Q: What surface does this minibinder cover on its target, the DnrO protein from Betaproteobacteria?

A: It lies across a helical face where hydrophobic side chains mix with acidic ones, and reaches a loop near the N-terminus. All structures and binding outcomes here are computational predictions, and none has been measured.

Q: The target sequence is: MKSKYLGVLVSVAFLMSGVTQAAGSASEHQHHSHASSAPQTLQLNAGSKWKTDATLRQVMNDINQAMTKALPRIHRNEFSNEGYQALARTIGQEVAHAVEHCKLEPKADGMLHLLIAELMGGAEAMEGKTTASRKAGAVRVREALKAYGKYFQHPGWTVPRG

Every mutation goes into the 81-residue binder, which starts as: DDENRVYSAAEIEAQMREIEERLDELEARGLGDDPEVQYLAMIYEYFAARFDPDASPREYGARGRFFARALERMRAVLDAQ

Here is the predicted structure of the unmutated complex.
């Protein structure tokens, strides 16, 4: 099956740091609502972190735990392709659970979408289905976990040292 | 409501066809750039590419629930017209 939406997601590059102000001014949003009305990068909620629900927090905890277990061997280049595939499946299953059950306010949900794109892009690379290395996929997932803690309210959140 | 819902391969395939139809309809209405549509399409395409009709039925539960939710959300975008 040919992916026309996965291949069109230049937003994958926009979740790298760089240009967090890419959405431009809010005063121009009506004029831009036609071309780029939604943010292409993570933003805070007027300077505060976005609220989460229990489902999202559990999903992110499960992903974080799986990554915490795997990252030491990944950094030593001792993680198997089979291990990467199993980790990617876990991430995908948790993302599906969040999409099914998570109930955030619309703006928070929009921010969550950007985070999930990074998680899934990393998982795809871990499966060996992109031009990026599997290890680069794991790094991408870890960076998404760091971004989660920066933008979303999650008491006790810590990220594996990478 | 139904973490125990089991989906058959045929049910997943039917959901995939419905999603493809809704995506075509969204594109035809000029909504292909809508952030919700791009998000749902991206996740759909990720899981659709990994669908194995010979896999164990246990592997379909979360996939079927996600596809059902994705369909609801795509229809909501269409209804907002």
């Amino acid at each position: 099956m040919k992916s026309k939406y996965l291949g069109v997601l230049v937003s994958v590059a926009f979740l790298m740091s760089g240009v967090t102000q890419a959405a431009g001014s809010a005063s121009e949003h009506q004029h831009h609502s036609h071309a780029s009305s939604a943010p292409q990068t993570l933003q805070l909620n007027a300077g505060s972190k976005w609220k989460t629900d229990a489902t999202l927090r559990q999903v992110m905890n499960d992903i974080n735990q799986a990554m915490t277990k795997a990252l030491p061997r990944i950094h030593r280049n001792e993680f198997s392709n089979e291990g990467y595939q199993a980790l990617a499946r876990t991430i995908g299953q948790e993302v599906a659970h969040a999409v099914e059950h998570c109930k955030l306010e619309p703006k928070a949900d929009g921010m969550l979408h950007l985070l999930i794109a990074e998680l899934m892009g990393g998982a795809e690379a871990m499966e060996g289905k992109t031009t990026a290395s599997r290890k680069a996929g794991a790094v991408r997932v870890r960076e998404a976990l760091k971004a989660y803690g920066k933008y979303f309210q999650h008491p006790g959140w810590t990220v594996p040292r990478g | 409501d139904d973490e125990n819902r089991v989906y058959s391969a045929a049910e997943i395939e039917a959901q995939m066809r419905e999603i493809e139809e809704r995506l075509d309809e969204l594109e035809a209405r000029g909504l292909g750039d809508d952030p919700e549509v791009q998000y749902l399409a991206m996740i759909y395409e990720y899981f659709a590419a990994r669908f194995d009709p010979d896999a164990s039925p246990r592997e379909y539960g979360a996939r079927g629930r996600f596809f059902a939710r994705a369909l609801e959300r795509m229809r909501a975008v269409l209804d907002a017209q």

Met42, in the binder's second helix, rests against target Leu9 and Ala117. Is leucine in place of Met42 an upgrade?

A: No, a predicted downgrade, so the starting design remains the current lead. The mutant cannot be placed reliably on the target. Branched leucine may fit less easily than flexible methionine, but there are no dependable contacts to confirm that.

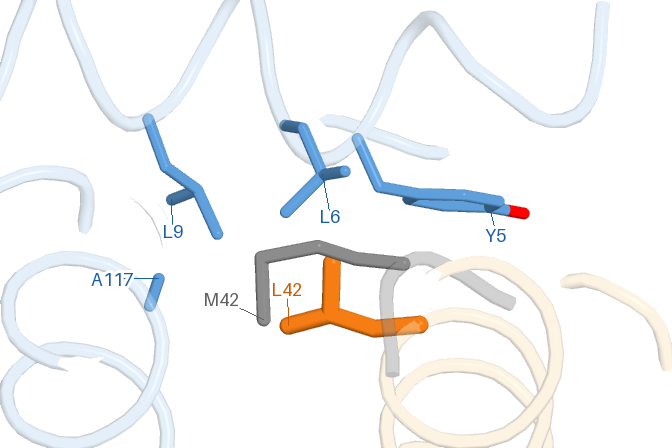
Leucine in place of Met42, with the old side chain gray, the new one orange, and target Tyr5, Leu6, Leu9 and Ala117 blue. Throughout, dashed lines are the polar contacts of just the one model drawn; the discussion ignores those that don't recur across predictions.

Q: Tyr39, on the same helix, touches target His113 and Ile116. Is arginine in place of Tyr39 an upgrade over the current lead for binding?

A: No, it's computed to be a downgrade, again without a trustworthy arrangement of the complex. A flexible, charged side chain is probably a poor substitute for a ring on this largely nonpolar patch.

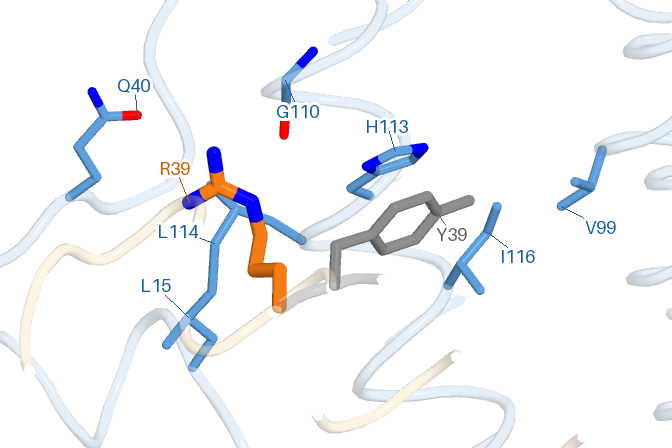
Arginine in place of Tyr39, with target residues including Val99, His113 and Ile116.

Q: Tyr46, also in helix 2, leans on target Met120. With tryptophan in place of Tyr46, would the complex be more or less stable?

A: About equally stable in the prediction, so tyrosine stays. Tryptophan keeps target Met120, hydrogen-bonds to its backbone and reaches Gly92, while binder Glu27 stops resting on target Tyr5. The smaller ring may already supply what this site needs.

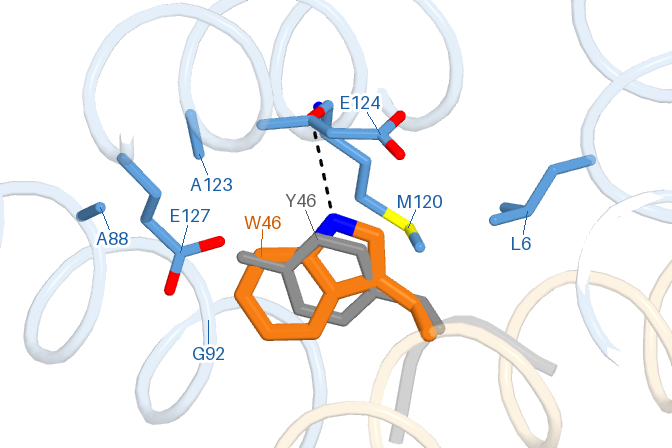
Tryptophan in place of Tyr46, with target residues including Gly92 and Met120.

Q: Back at the ring touching target His113 and Ile116, is phenylalanine in place of Tyr39 an upgrade?

A: Yes, a large predicted upgrade, and this design becomes the current lead. Phenylalanine keeps both contacts and adds target Val99, although binder Glu27 loses its hydrogen bond and packing with target Tyr5. Removing the hydroxyl likely lets the ring settle among hydrophobic neighbors without the cost of burying a polar group.

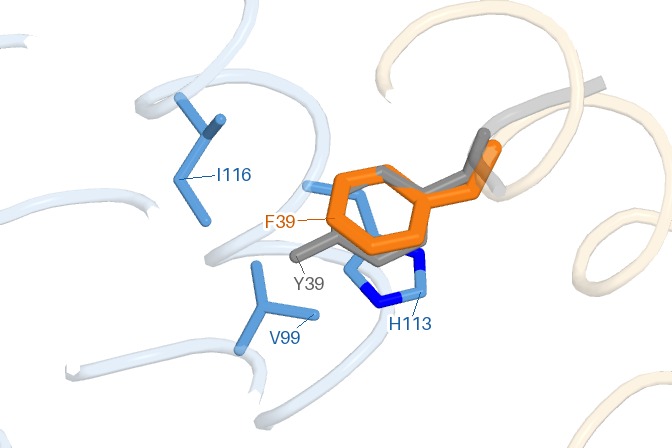
Phenylalanine in place of Tyr39, with target Val99, His113 and Ile116.

Q: Asp24, in helix 1, forms a salt bridge with target Lys4 and a hydrogen bond to Tyr5. Is arginine in place of Asp24 an upgrade over the current lead?

A: No, it's a sideways move for predicted binding and isn't kept. Arginine finds no lasting partner, the binder shifts, and its Leu23 leaves target Tyr5. Those loop contacts apparently contribute little.

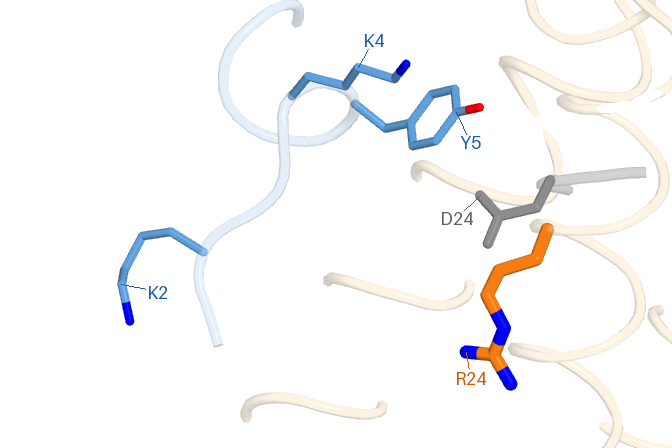
Arginine in place of Asp24, with target Lys2, Lys4 and Tyr5.

Q: Tyr60, in helix 3, has no consistent contact with the target. Would leucine in place of Tyr60 make the complex more or less stable?

A: More stable, as modelled, so Leu60 joins Phe39 in the current lead. Leucine has no regular target partner either. Binder Asp24 loses its salt bridge to target Lys4, and binder Arg50 its packing against target Glu127, so the contacts don't explain the gain. Leucine's preference for helices may help the binder's own fold.

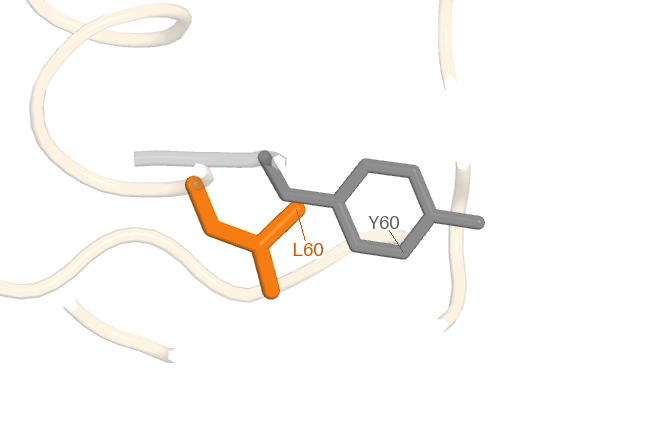
Leucine in place of Tyr60, with no target residue near enough to show.

Q: Returning to the ring that lies against target Met120, is leucine in place of Tyr46 an upgrade?

A: No, a large predicted downgrade, and it is dropped. Leucine meets target Gly92 and Ala96 instead, and the binder moves. Its Met42 and Phe47 gain contacts, but its Phe39 loses target Val99. Since tryptophan is tolerated, a broad aromatic face on target Met120 may be what holds the helix in position.

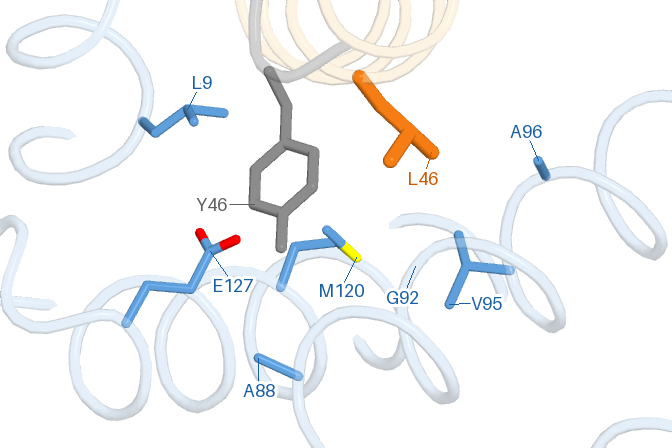
Leucine in place of Tyr46, with target residues including Gly92, Ala96 and Met120.

Q: Glu3, in a binder loop, hydrogen-bonds to target His101 but sits near the similarly charged Glu100. For binding, is arginine in place of Glu3 an upgrade over the current lead?

A: No, the prediction is a sideways move, and Glu3 remains. Arginine only grazes target His101. Relief from repulsion may offset the lost hydrogen bond, or both may matter little in a loop.

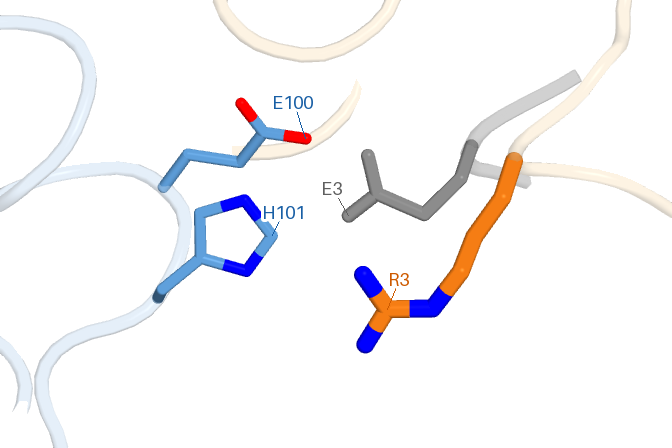
Arginine in place of Glu3, with target Glu100 and His101.

Q: Ala70, in helix 3, makes no persistent target contact. If leucine went in place of Ala70, would the complex be more or less stable?

A: It is expected to be more stable, and the current lead takes on Leu70. The longer side chain just brushes target Val99. It might fill space at the edge of the hydrophobic patch or support the binder's helices, since so light a contact hardly explains the gain alone.

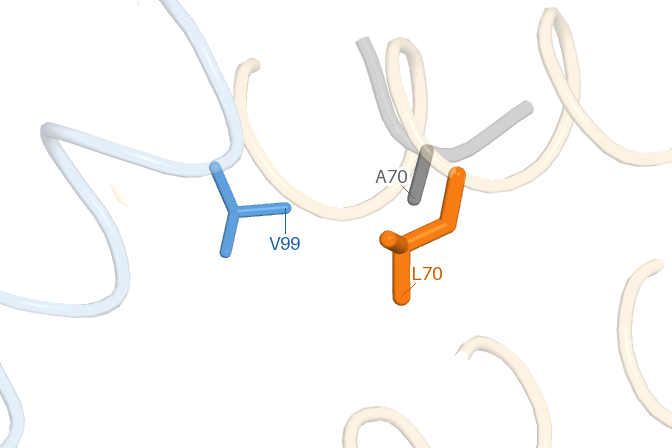
Leucine in place of Ala70, with target Val99.

Q: Glu45 in helix 2 touches target Tyr5, and Phe66 in helix 3 covers target Ala96 and Val99. Is arginine in place of Glu45, together with leucine in place of Phe66, an upgrade?

A: Yes, a computed upgrade, and both enter the current lead. Each keeps its predecessor's partners, and binder Arg65 gains packing against target Glu100. Added positive charge may suit this acidic face, or leucine may fit more neatly, but neither mutation can be credited separately.

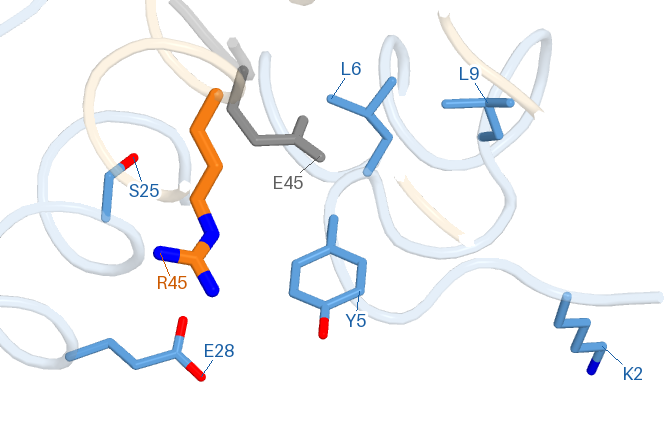
Arginine in place of Glu45, with target residues including Tyr5, Leu6 and Glu28.

Q: In helix 2, Glu36 sits near the like charge of target Asp109, while Phe39 contacts target Val99, His113 and Ile116. Is lysine in place of Glu36, plus serine in place of Phe39, an upgrade over the current lead?

A: No, it's a downgrade in predicted binding, and neither is kept. Lysine forms a salt bridge with target Asp109, and both new residues touch His113, serine with a hydrogen bond. But position 39 loses target Val99 and Ile116, the binder shifts, and its Ile43 trades target Val99 and Met120 for Val95. Lost hydrophobic packing plausibly outweighs the polar gains, though the two mutations' effects can't be separated.

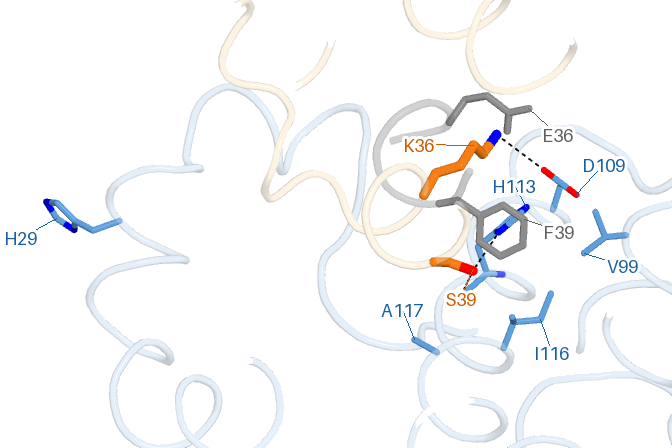
Serine in place of Phe39 and lysine in place of Glu36, with target residues including Val99, Asp109, His113 and Ile116.

Q: Arg73, in helix 3, has a salt bridge to target Asp109 and a hydrogen bond to His113. Would threonine in place of Arg73 leave the complex more or less stable?

A: About equally stable, by prediction, so arginine stays. Threonine holds neither partner, and binder Pro35 leaves target Ala38. Binder Glu36 is also no longer close to target Asp109, so reduced repulsion may compensate.

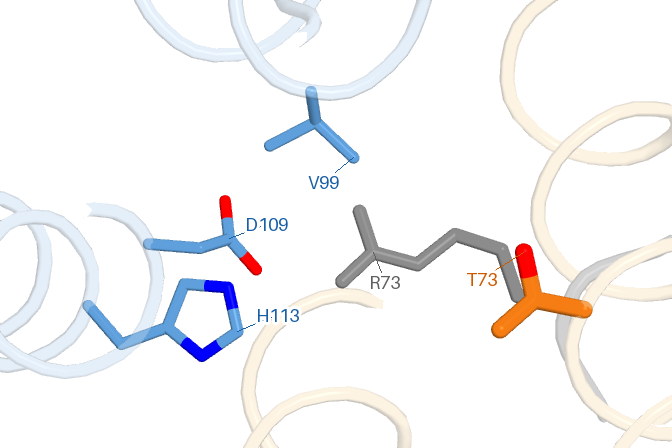
Threonine in place of Arg73, with target Val99, Asp109 and His113.

Q: Met42 now rests on target Ala117 alone. Is serine in place of Met42 an upgrade?

A: No, more of a predicted sidegrade, and it isn't adopted. Serine skims target Met120, and binder Pro35 loses target Ala38. Methionine's bulk seems dispensable here, so leucine's earlier setback may reflect its shape or the different binder around it.

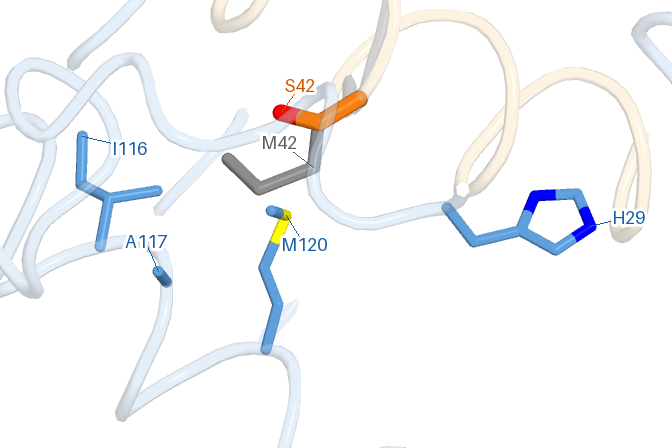
Serine in place of Met42, with target His29, Ile116, Ala117 and Met120.

Q: Asp24 now has only glancing contact with target Lys4 and Tyr5. Is glutamate in place of Asp24 an upgrade over the current lead?

A: No, modelled binding moves sideways, and aspartate stays. The binder repositions, and glutamate makes no lasting target contact. With arginine also neutral in effect, charge here seems unimportant.

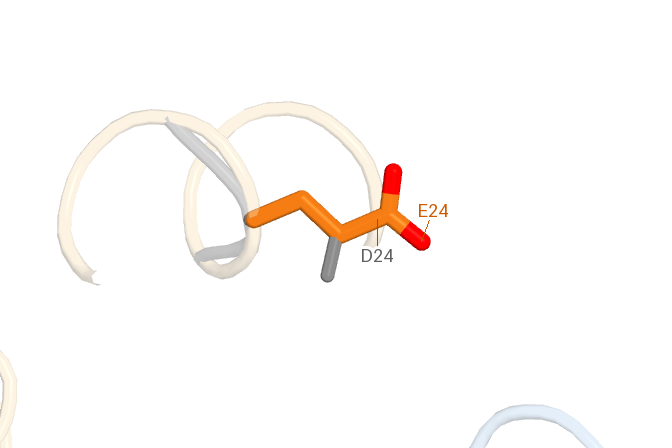
Glutamate in place of Asp24, with the old binder overlaid on the new pose and no target residue close enough to show.

Q: Glu36 still lies near target Asp109. With aspartate in place of Glu36, is the complex more or less stable?

A: Its computed stability is about the same, so the current lead holds. The shorter acid avoids target Asp109 and lightly touches His113, while binder Arg69 is no longer near target Lys103. Neither like-charge pairing appears to cost much.

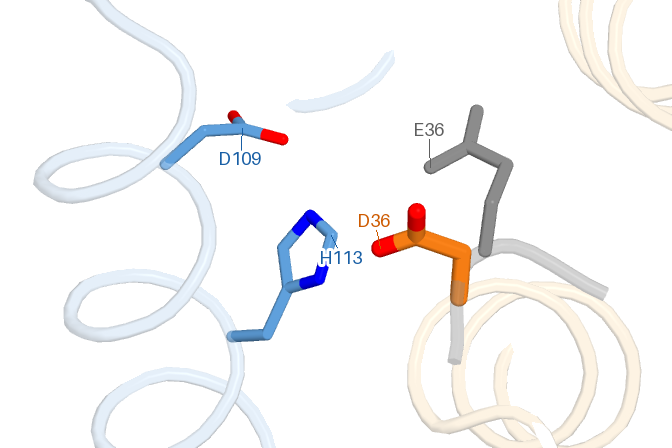
Aspartate in place of Glu36, with target Asp109 and His113.

Q: Tyr46 still sits against target Met120. Is phenylalanine in place of Tyr46 an upgrade?

A: No, a sidegrade in the predictions, and tyrosine is retained. Phenylalanine keeps target Met120 and adds Val10. All three aromatic residues perform similarly while leucine falls far behind, suggesting that the ring matters and the hydroxyl is optional.

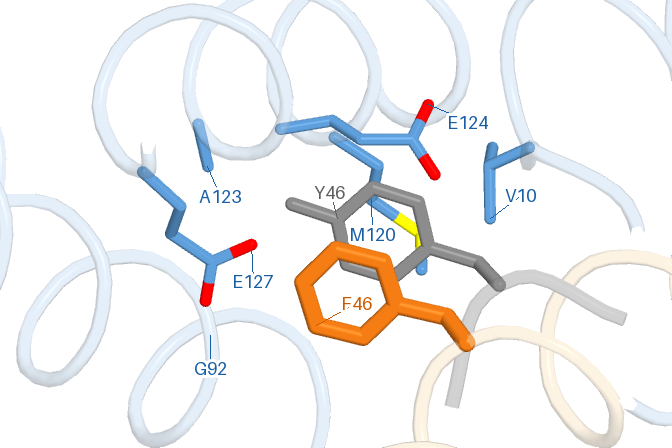
Phenylalanine in place of Tyr46, with target residues including Val10 and Met120.

Q: Its neighbor Phe47 lies over target Gly92 and Ala96. Is isoleucine in place of Phe47 an upgrade over the current lead for binding?

A: No, it's a predicted downgrade and is set aside. Isoleucine scarcely reaches either residue, and binder Arg69 loses its packing against target Glu100. Glycine and alanine leave a shallow surface on the target helix, which a flat ring probably covers better than a short, branched side chain.

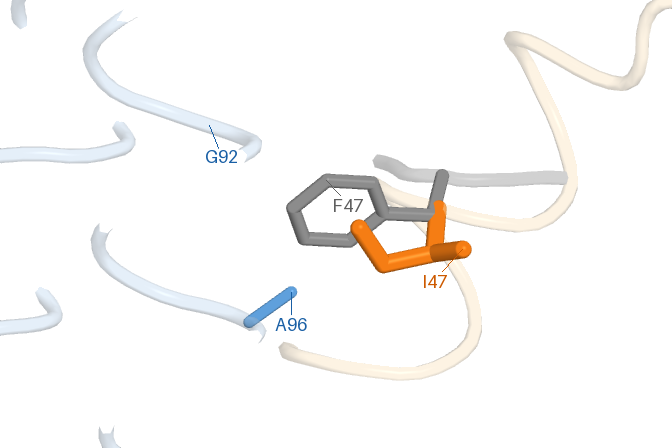
Isoleucine in place of Phe47, with target Gly92 and Ala96.

Q: Which design comes out best overall?

A: The one carrying Phe39, Arg45, Leu60, Leu66 and Leu70. Its predicted binding is far better than the starting design's, and its interface is modelled with confidence.

Its sequence is: DDENRVYSAAEIEAQMREIEERLDELEARGLGDDPEVQFLAMIYRYFAARFDPDASPRELGARGRLFARLLERMRAVLDAQ

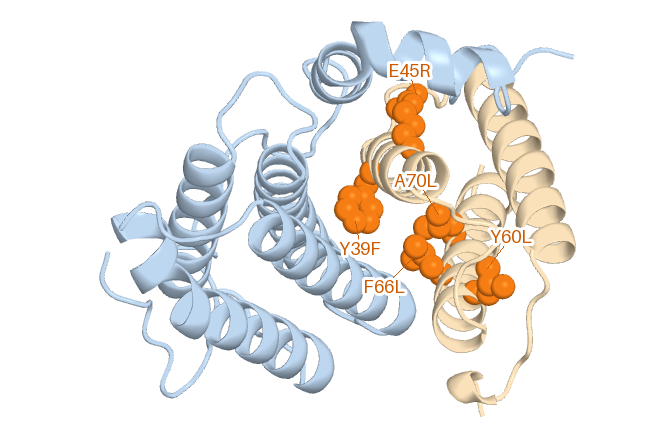
The whole final complex, with the target pale blue, the binder pale orange, and side chains that differ from the start as orange spheres.

Q: What does this target want from a binder?

A: The predictions favor aromatic packing along binder helix 2: phenylalanine at 39 against target Val99, His113 and Ile116, an aromatic ring at 46 on target Met120, and phenylalanine at 47 over target Gly92 and Ala96. Binder Ile43 adds hydrophobic contact between them. They also favor leucine at binder positions 60 and 70, despite little direct contact, and Arg45 with Leu66 as a pair.

Around that core, binder Arg50 pairs with target Glu124 and Glu127, binder Arg65 with target Glu100, and binder Arg73 with target Asp109, although Arg73 is replaceable and the other two are untested. Reversing the charge at binder position 3 or 24 brings no predicted benefit. The predictions argue against leucine at 42, at least in the starting design, and above all against giving up the rings at 39, 46 or 47, even when new polar contacts come in exchange.